The site on this target, a DUF503 domain-containing protein from Fusobacteriaceae, poses a problem of mixed chemistry. A helix runs beside a strand, and together they present acidic side chains, greasy patches and exposed backbone. A binder has to cover the nonpolar parts while finding partners for the polar groups it takes out of water.

The target sequence: MYVAAVKIKIRFVISFSLKDKRMRLRSIKDKFTSKFKTQLTEVELQDNKNFTVLGFSFVTGSYSLAQSIEGKMVAYIEDNCEDEIVDIDSYIEKF

The starting design, a helical minibinder of 89 residues: SKEKVIKIYQRRAKIQLLRQIEEEKGPEVRKKAKEIMNKNASLFYNAAKEIILEFFKNNPPSYEASQILIKILVEKNRELLEKRAPELQ

In silico complex, binder last:
């Protein structure tokens, strides 16, 4: 079994209130969960108006499938979020 | 497909290079670097394709191999960027 864990750091194109940030993040989180049936969670920088760190994880039977699924999930976030992905940290390991 | 795999690796390498540039030279230099890479996307893609296909002839896919490959691609992307935009040095 392979475990994938991914963190994605995003810089917002404009500075929001934390209320507006939460509303913007709710939209991408809901779209992501609907598409992949995997929860997308803000894991860091919850009180930062200019950045967020979103995380997700999943399991699969092969490394190649884990890499392909992760690639699709990252691409989906990039395509469905106006803001810039400024860093990706990922880990795929056999469990 | 080969094209999807190449795009996955090149996306990772591009983001990692731009993160390094922002840390070294600030967000405005990062923005200019990103614009140049986007304007020359086929140059960066074709260089990445060449490296990735050659790399996997001798290296089975694994997390460790992928980390090595990403480092190689970051170095190549930096080289190409420096040639296209020496003013960013």
């Amino acid at each position: 079994m392979y475990v994938a864990a991914v963190k994605i750091k995003i810089r917002f194109v404009i500075s929001f209130s934390l209320k507006d940030k939460r509303m913007r993040l709710r939209s991408i989180k809901d779209k992501f969960t609907s598409k992949f049936k995997t929860q997308l969670t803000e894991v860091e920088l919850q009180d930062n108006k200019n950045f967020t760190v979103l995380g997700f994880s999943f399991v699969t039977g092969s490394y190649s499938l884990a890499q392909s699924i992760e690639g699709k999930m990252v691409a989906y976030i990039e395509d469905n979020c106006e803001d810039e992905i400024v860093d990706i940290d990922s880990y795929i390991e056999k469990f | 497909s080969k094209e999807k795999v190449i795009k996955i690796y090149q996306r990772r390498a591009k983001i990692q290079l731009l993160r390094q540039i922002e840390e070294e030279k600030g967000p405005e230099v990062r923005k200019k670097a990103k614009e140049i890479m986007n304007k020359n996307a086929s140059l960066f893609y074709n260089a990445a394709k060449e490296i990735i296909l050659e790399f996997f002839k001798n290296n089975p896919p694994s997390y460790e191999a992928s980390q090595i490959l990403i480092k190689i691609l970051v170095e190549k992307n930096r080289e190409l960027l420096e040639k296209r935009a020496p003013e960013l040095q």

Every structure here is a computed model, and every binding outcome is a prediction rather than a measurement. Each mutant is compared with the baseline, the best design so far. All swaps are in the binder.

## Position 30

If a mutant with R to L at position 30 were built, would it bind better than the baseline? Probably not; it is predicted to fall short. In the binder's second helix, R30 forms a salt bridge with target E84 and hydrogen-bonds to the backbone of target V86. Leucine can do neither, which may be why the mutant finds no reliable placement.

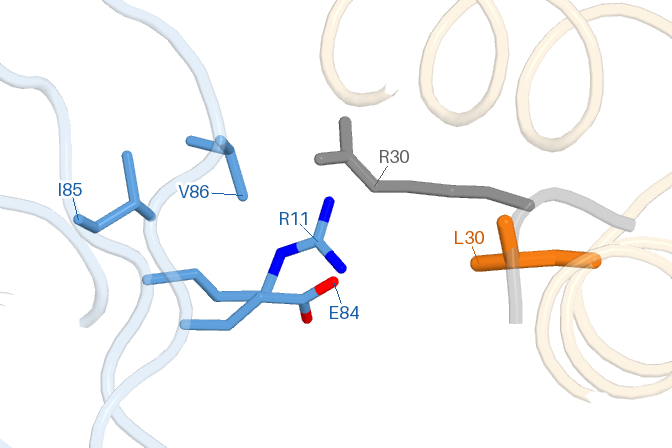
R to L at position 30 near target R11, E84 and V86, with the old side chain gray, the new one orange and target residues blue. Here and below, any dashes link polar atoms that lie close in one sampled model; the text follows the consensus of the predictions, so the two can differ.

## Position 8

What does I to Q at position 8 do to predicted binding? It improves it. Both side chains rest against target G71 from the binder's first helix, and binder S66 loses a hydrogen bond to target Q67, so the contacts do not explain the gain. Q8 joins the baseline.

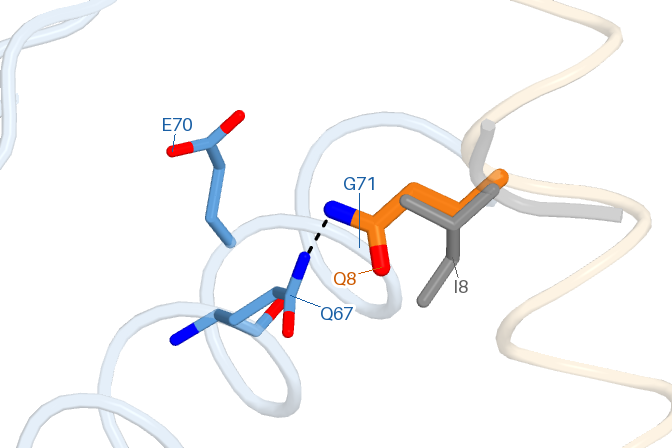
I to Q at position 8, with target Q67, E70 and G71.

## Positions 15 and 30

Is predicted binding diminished by I to V at position 15 with R to Q at position 30? No, it stays about level. Binder V15 still lies along the target strand, touching V86 in place of I88. Binder Q30 trades the salt bridge with target E84 for a hydrogen bond, hinting that a neutral polar partner can serve there. The baseline stands.

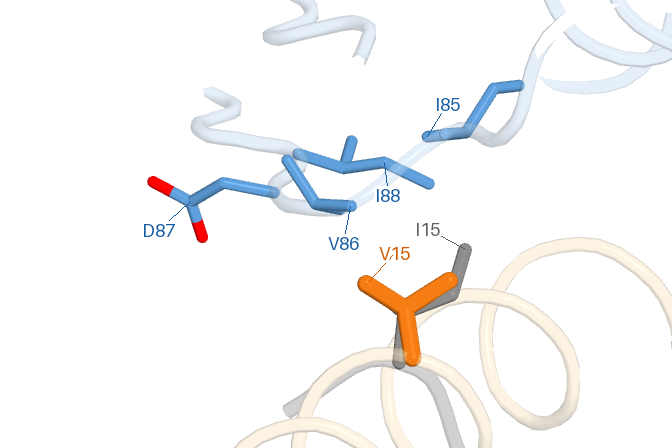
I to V at position 15, with target I85, V86, D87 and I88.

## Position 66

Would S to L at position 66 give a mutant that beats the baseline? Probably not; it is predicted to fall far short. S66, in the binder's third helix, hydrogen-bonds to target Y63. Leucine removes the hydroxyl and adds bulk, either of which could explain why no dependable complex emerges.

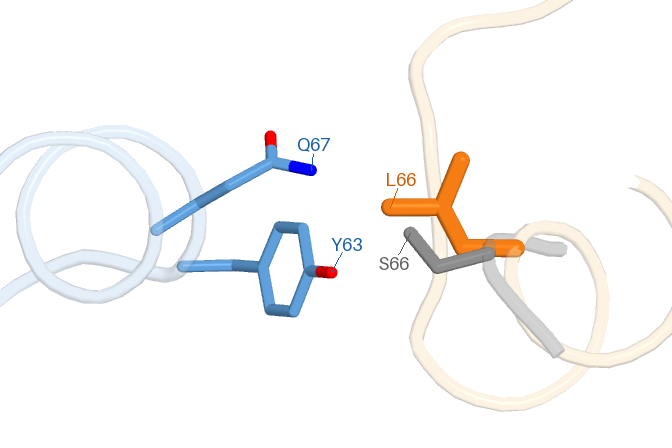
S to L at position 66, laid onto the earlier design's pose, with target Y63 and Q67.

## Position 8 again

How does Q to K at position 8 affect predicted binding? It impairs it. Binder Q8 sits against target G71, whereas the lysine mutant has no trustworthy pose. A positive charge may be unwelcome so close to the helix surface.

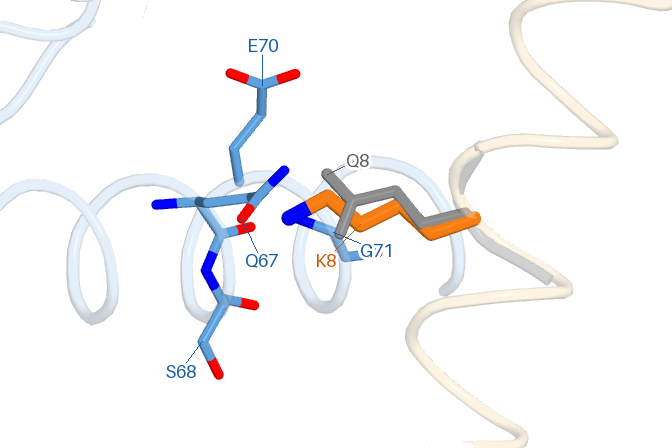
Q to K at position 8, laid onto the earlier design's pose, with target Q67, E70 and G71.

## Position 11

Is modelled binding diminished by R to E at position 11? Yes, it is. Binder R11 lies across target A75 and forms a salt bridge with target E78. The mutant's placement is uncertain, but setting one acid opposite another plausibly turns attraction into repulsion.

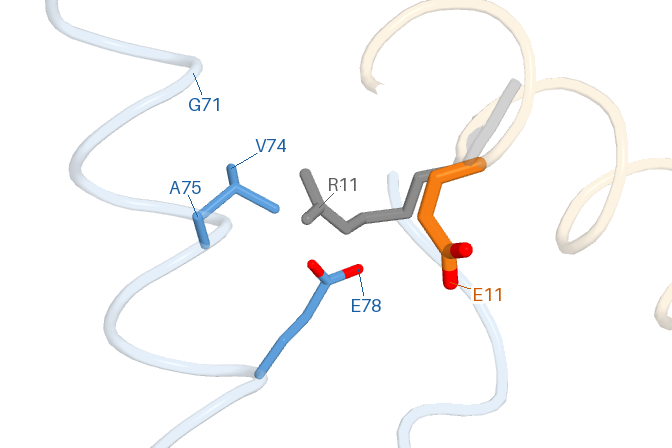
R to E at position 11, with target V74, A75 and E78.

## Positions 15 and 62

Would I to L at position 15 with S to M at position 62 outdo the baseline? Probably not; the prediction is weaker binding. Binder L15 stays on the strand, exchanging target D87 for V86. In the binder's loop, S62 makes a backbone hydrogen bond to target Y63, which M62 only grazes. Binder R30 also loses its salt bridge, and neither swap can be singled out.

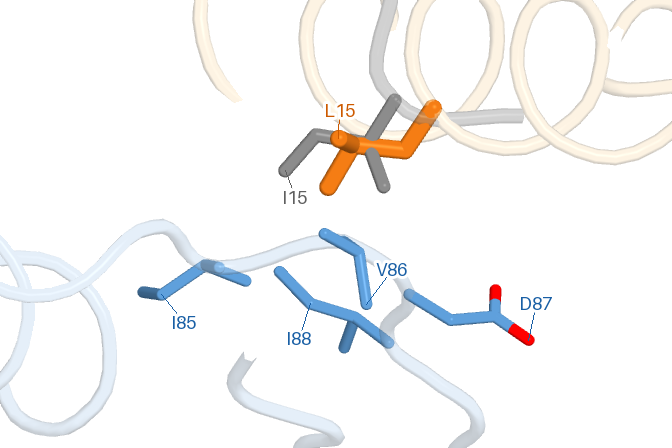
I to L at position 15, with target I85, V86, D87 and I88.

## Positions 19 and 63

What do R to K at position 19 and Y to Q at position 63 do to predicted binding? They improve it greatly. Binder K19 keeps arginine's salt bridge with target D87. The binder's Y63 touches target Y63, Y91 and I92 and hydrogen-bonds to the backbone of target S90. Binder Q63 stays against Y91 and bonds to the backbone of both S90 and I92.

An amide can both donate and accept hydrogen bonds, which suits exposed strand backbone. That is a plausible source of the gain, though neither swap is tested alone. Both enter the baseline.

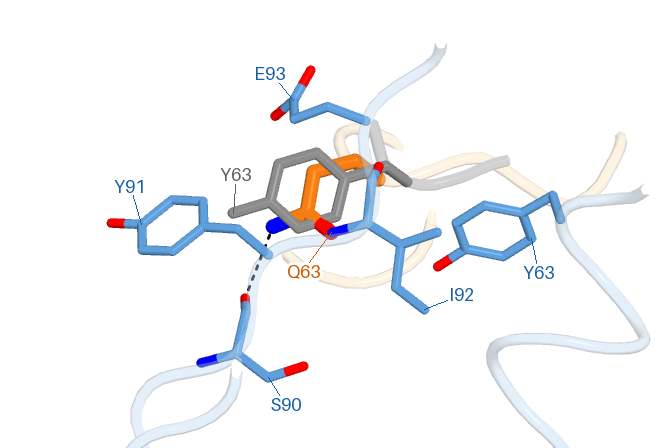
Y to Q at position 63, with target Y63, S90, Y91 and I92.

## Positions 11 and 62

Is predicted binding diminished by R to M at position 11 with S to I at position 62? Yes, sharply. Binder M11 covers target V74, A75 and E78 but cannot form arginine's salt bridge. Binder I62 loses the backbone hydrogen bond to target Y63. Either loss could contribute, and the added nonpolar contact does not appear to compensate.

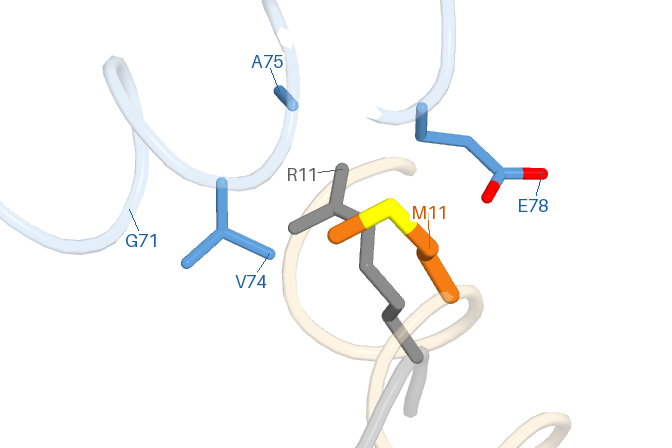
R to M at position 11, with target V74, A75 and E78.

## Positions 22 and 62

If built, would a mutant with E to W at position 22 and S to Y at position 62 beat the baseline? Probably not; it is expected to bind far more weakly. Binder E22 pairs with target R11, and binder S62 bonds to target Y63. With large aromatics at both positions, the model cannot settle on a complex, and their separate effects are unknown.

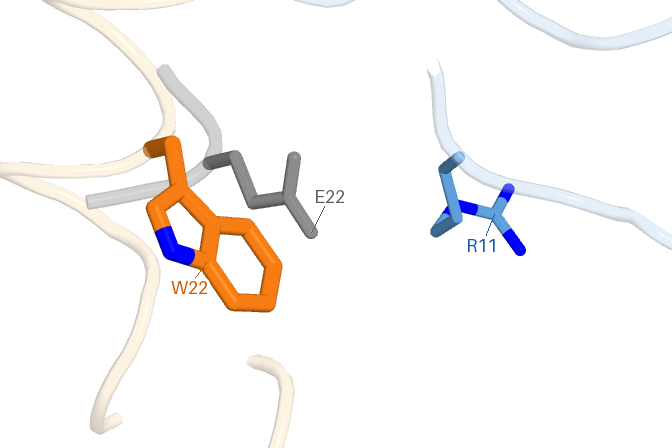
E to W at position 22, with target R11.

## Position 22

What about E to F at position 22 alone? It impairs predicted binding. Binder F22 makes no lasting contact with the target, so the salt bridge to target R11 is lost without replacement. This suggests the acid itself matters.

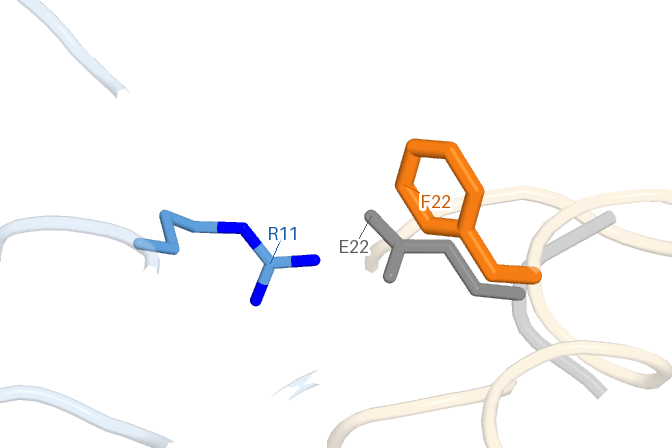
E to F at position 22, with target R11.

## Position 8 once more

Is computed binding diminished by Q to F at position 8? Yes, it drops. In the current baseline, binder Q8 touches target Q67 and G71 and hydrogen-bonds to the Q67 backbone. F8 lies against target Q67 and E70 but has no polar group to offer them, a possible reason for the decline.

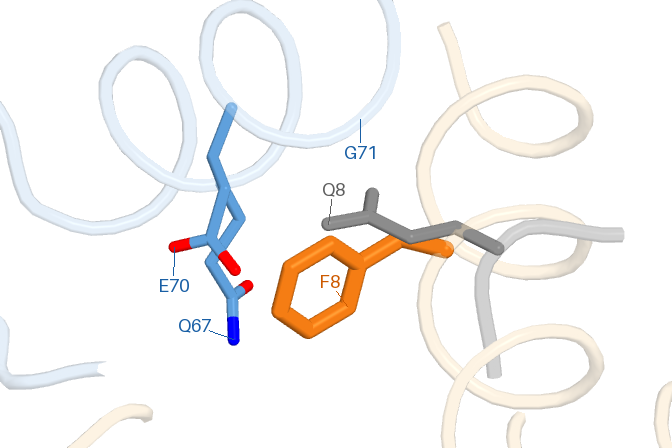
Q to F at position 8, with target Q67, E70 and G71.

## Positions 9 and 34

Would Y to V at position 9 with K to E at position 34 overtake the baseline? Probably not; it is predicted to trail badly. Binder Y9 leans on target Q67 and hydrogen-bonds to it, while binder K34 forms a salt bridge with target E84. The mutant has no credible pose. Removing the tyrosine and reversing the charge could each be costly.

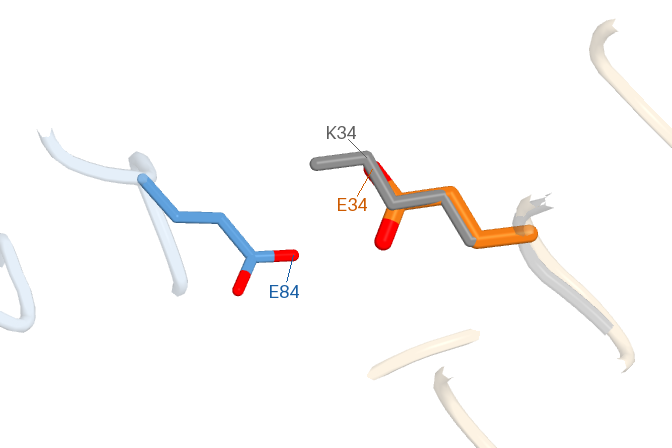
K to E at position 34, laid onto the earlier design's pose, with target E84.

## Positions 8 and 20

How do Q to W at position 8 and Q to E at position 20 affect predicted binding? They improve it. Binder W8 gives up glutamine's bond to the target Q67 backbone. Like phenylalanine, it covers target Q67 and E70, but it also hydrogen-bonds to E70, as an indole NH can. Position 20 makes no steady contact before or after, so tryptophan is the likelier cause, though it is not isolated. Both swaps are kept.

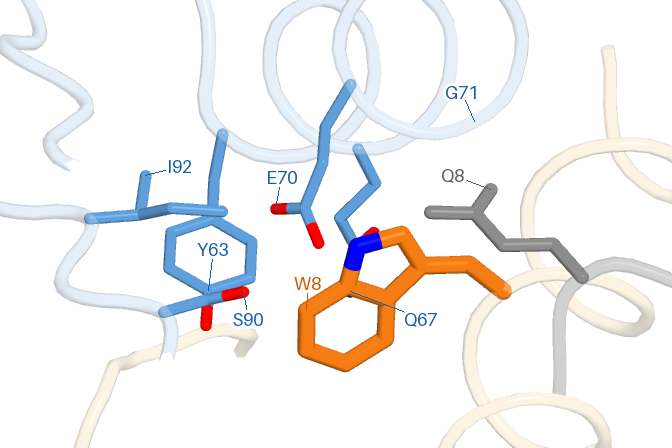
Q to W at position 8, with target Q67, E70, G71 and I92.

## Positions 4 and 30

Is predicted binding diminished by K to Y at position 4 with R to L at position 30? Yes, severely. Binder Y4 extends lysine's contact with target S68 to G71 and K72. However, binder L30 loses hold of target E84, and binder E22 loses its salt bridge with target R11. The leucine swap is unfavorable alone, so tyrosine's own effect remains unclear.

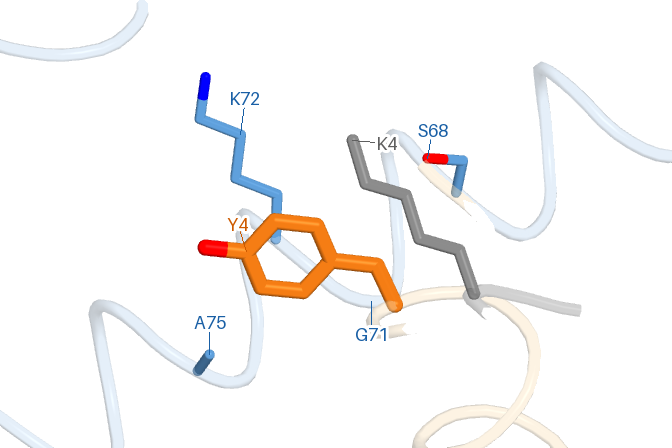
K to Y at position 4, with target S68, G71 and K72.

## Position 12

Would R to H at position 12 beat the baseline? Most likely, yes, according to the prediction. Binder R12 rests on target I88 and hydrogen-bonds to its backbone and to target S90. H12 drops the backbone bond, keeps the other contacts and adds a hydrogen bond to target E70. The compact ring seems well suited to linking helix and strand, and binder W8 now also reaches target I92. H12 is carried forward.

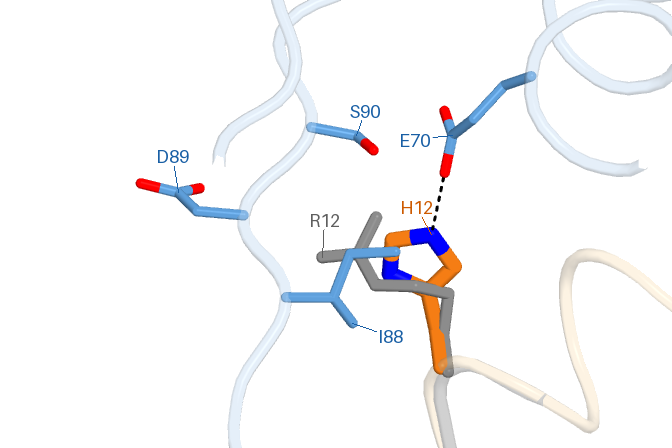
R to H at position 12, with target E70, I88 and S90.

## Position 62

What does S to L at position 62 do to modelled binding? It impairs it. Binder L62 merely brushes target Y63, and the backbone hydrogen bond is gone. Leucine has the same backbone groups as serine, so its bulk presumably shifts the loop. Methionine and isoleucine lose the same bond.

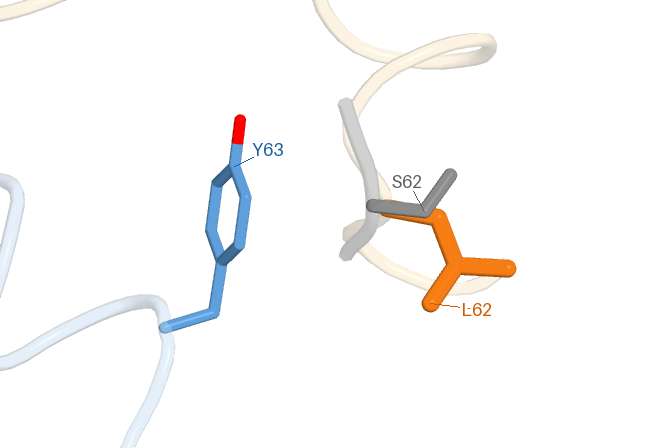
S to L at position 62, with target Y63.

## Positions 19 and 61

Is predicted binding diminished by K to R at position 19 with P to I at position 61? No, it is about the same. Either basic residue pairs with target D87, and either loop residue touches target Y63. Binder S62 loses its bond to that tyrosine while binder Q63 gains one, perhaps evening things out. The baseline stays.

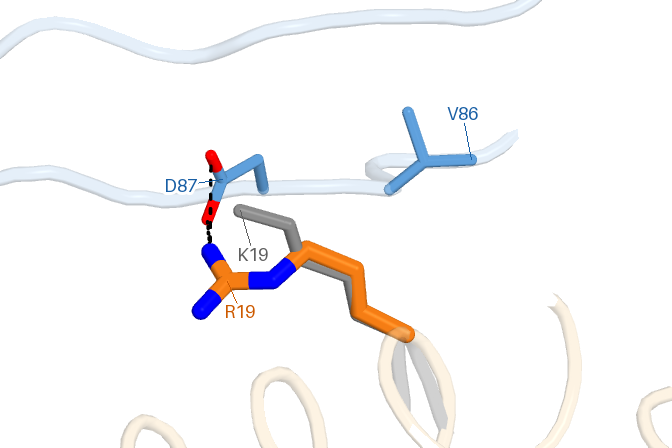
K to R at position 19, with target V86 and D87.

## What this target wants

The best design overall is the histidine mutant, carrying W8, H12, K19, E20 and Q63. It is predicted to bind far better than the starting design, with a confidently modelled interface.

Its sequence: SKEKVIKWYQRHAKIQLLKEIEEEKGPEVRKKAKEIMNKNASLFYNAAKEIILEFFKNNPPSQEASQILIKILVEKNRELLEKRAPELQ

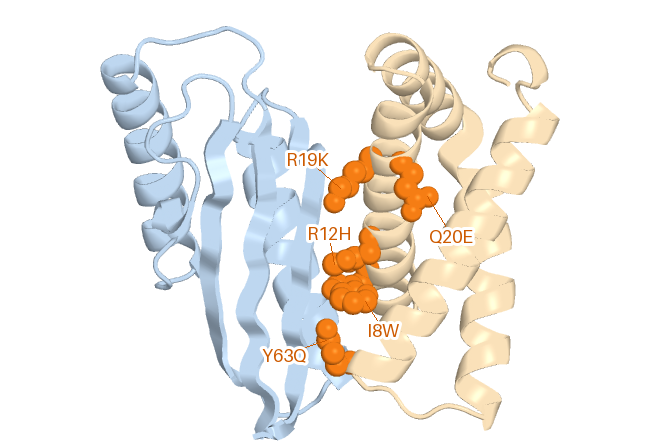
The whole final complex, with the target pale blue, the binder pale orange and side chains that differ from the start as orange spheres.

At the center of the site, the predictions favor side chains that combine close packing with hydrogen bonding: binder W8 and H12 at target E70, and binder Q63 along the backbone of target S90 and I92. Binder Y9 against target Q67 and a nonpolar position 15 against the strand complete this core, though neither is varied alone.

Around it, they favor complementary charges: binder R11 for target E78, lysine or arginine at binder position 19 for target D87, binder E22 for target R11, and binder R30 and K34 for target E84. Glutamine may also serve at position 30. Near target Y63, they favor small serines at binder positions 62 and 66.

The predictions argue against reversing these charges, replacing them with nonpolar groups, enlarging those serines, or putting lysine or phenylalanine at binder position 8.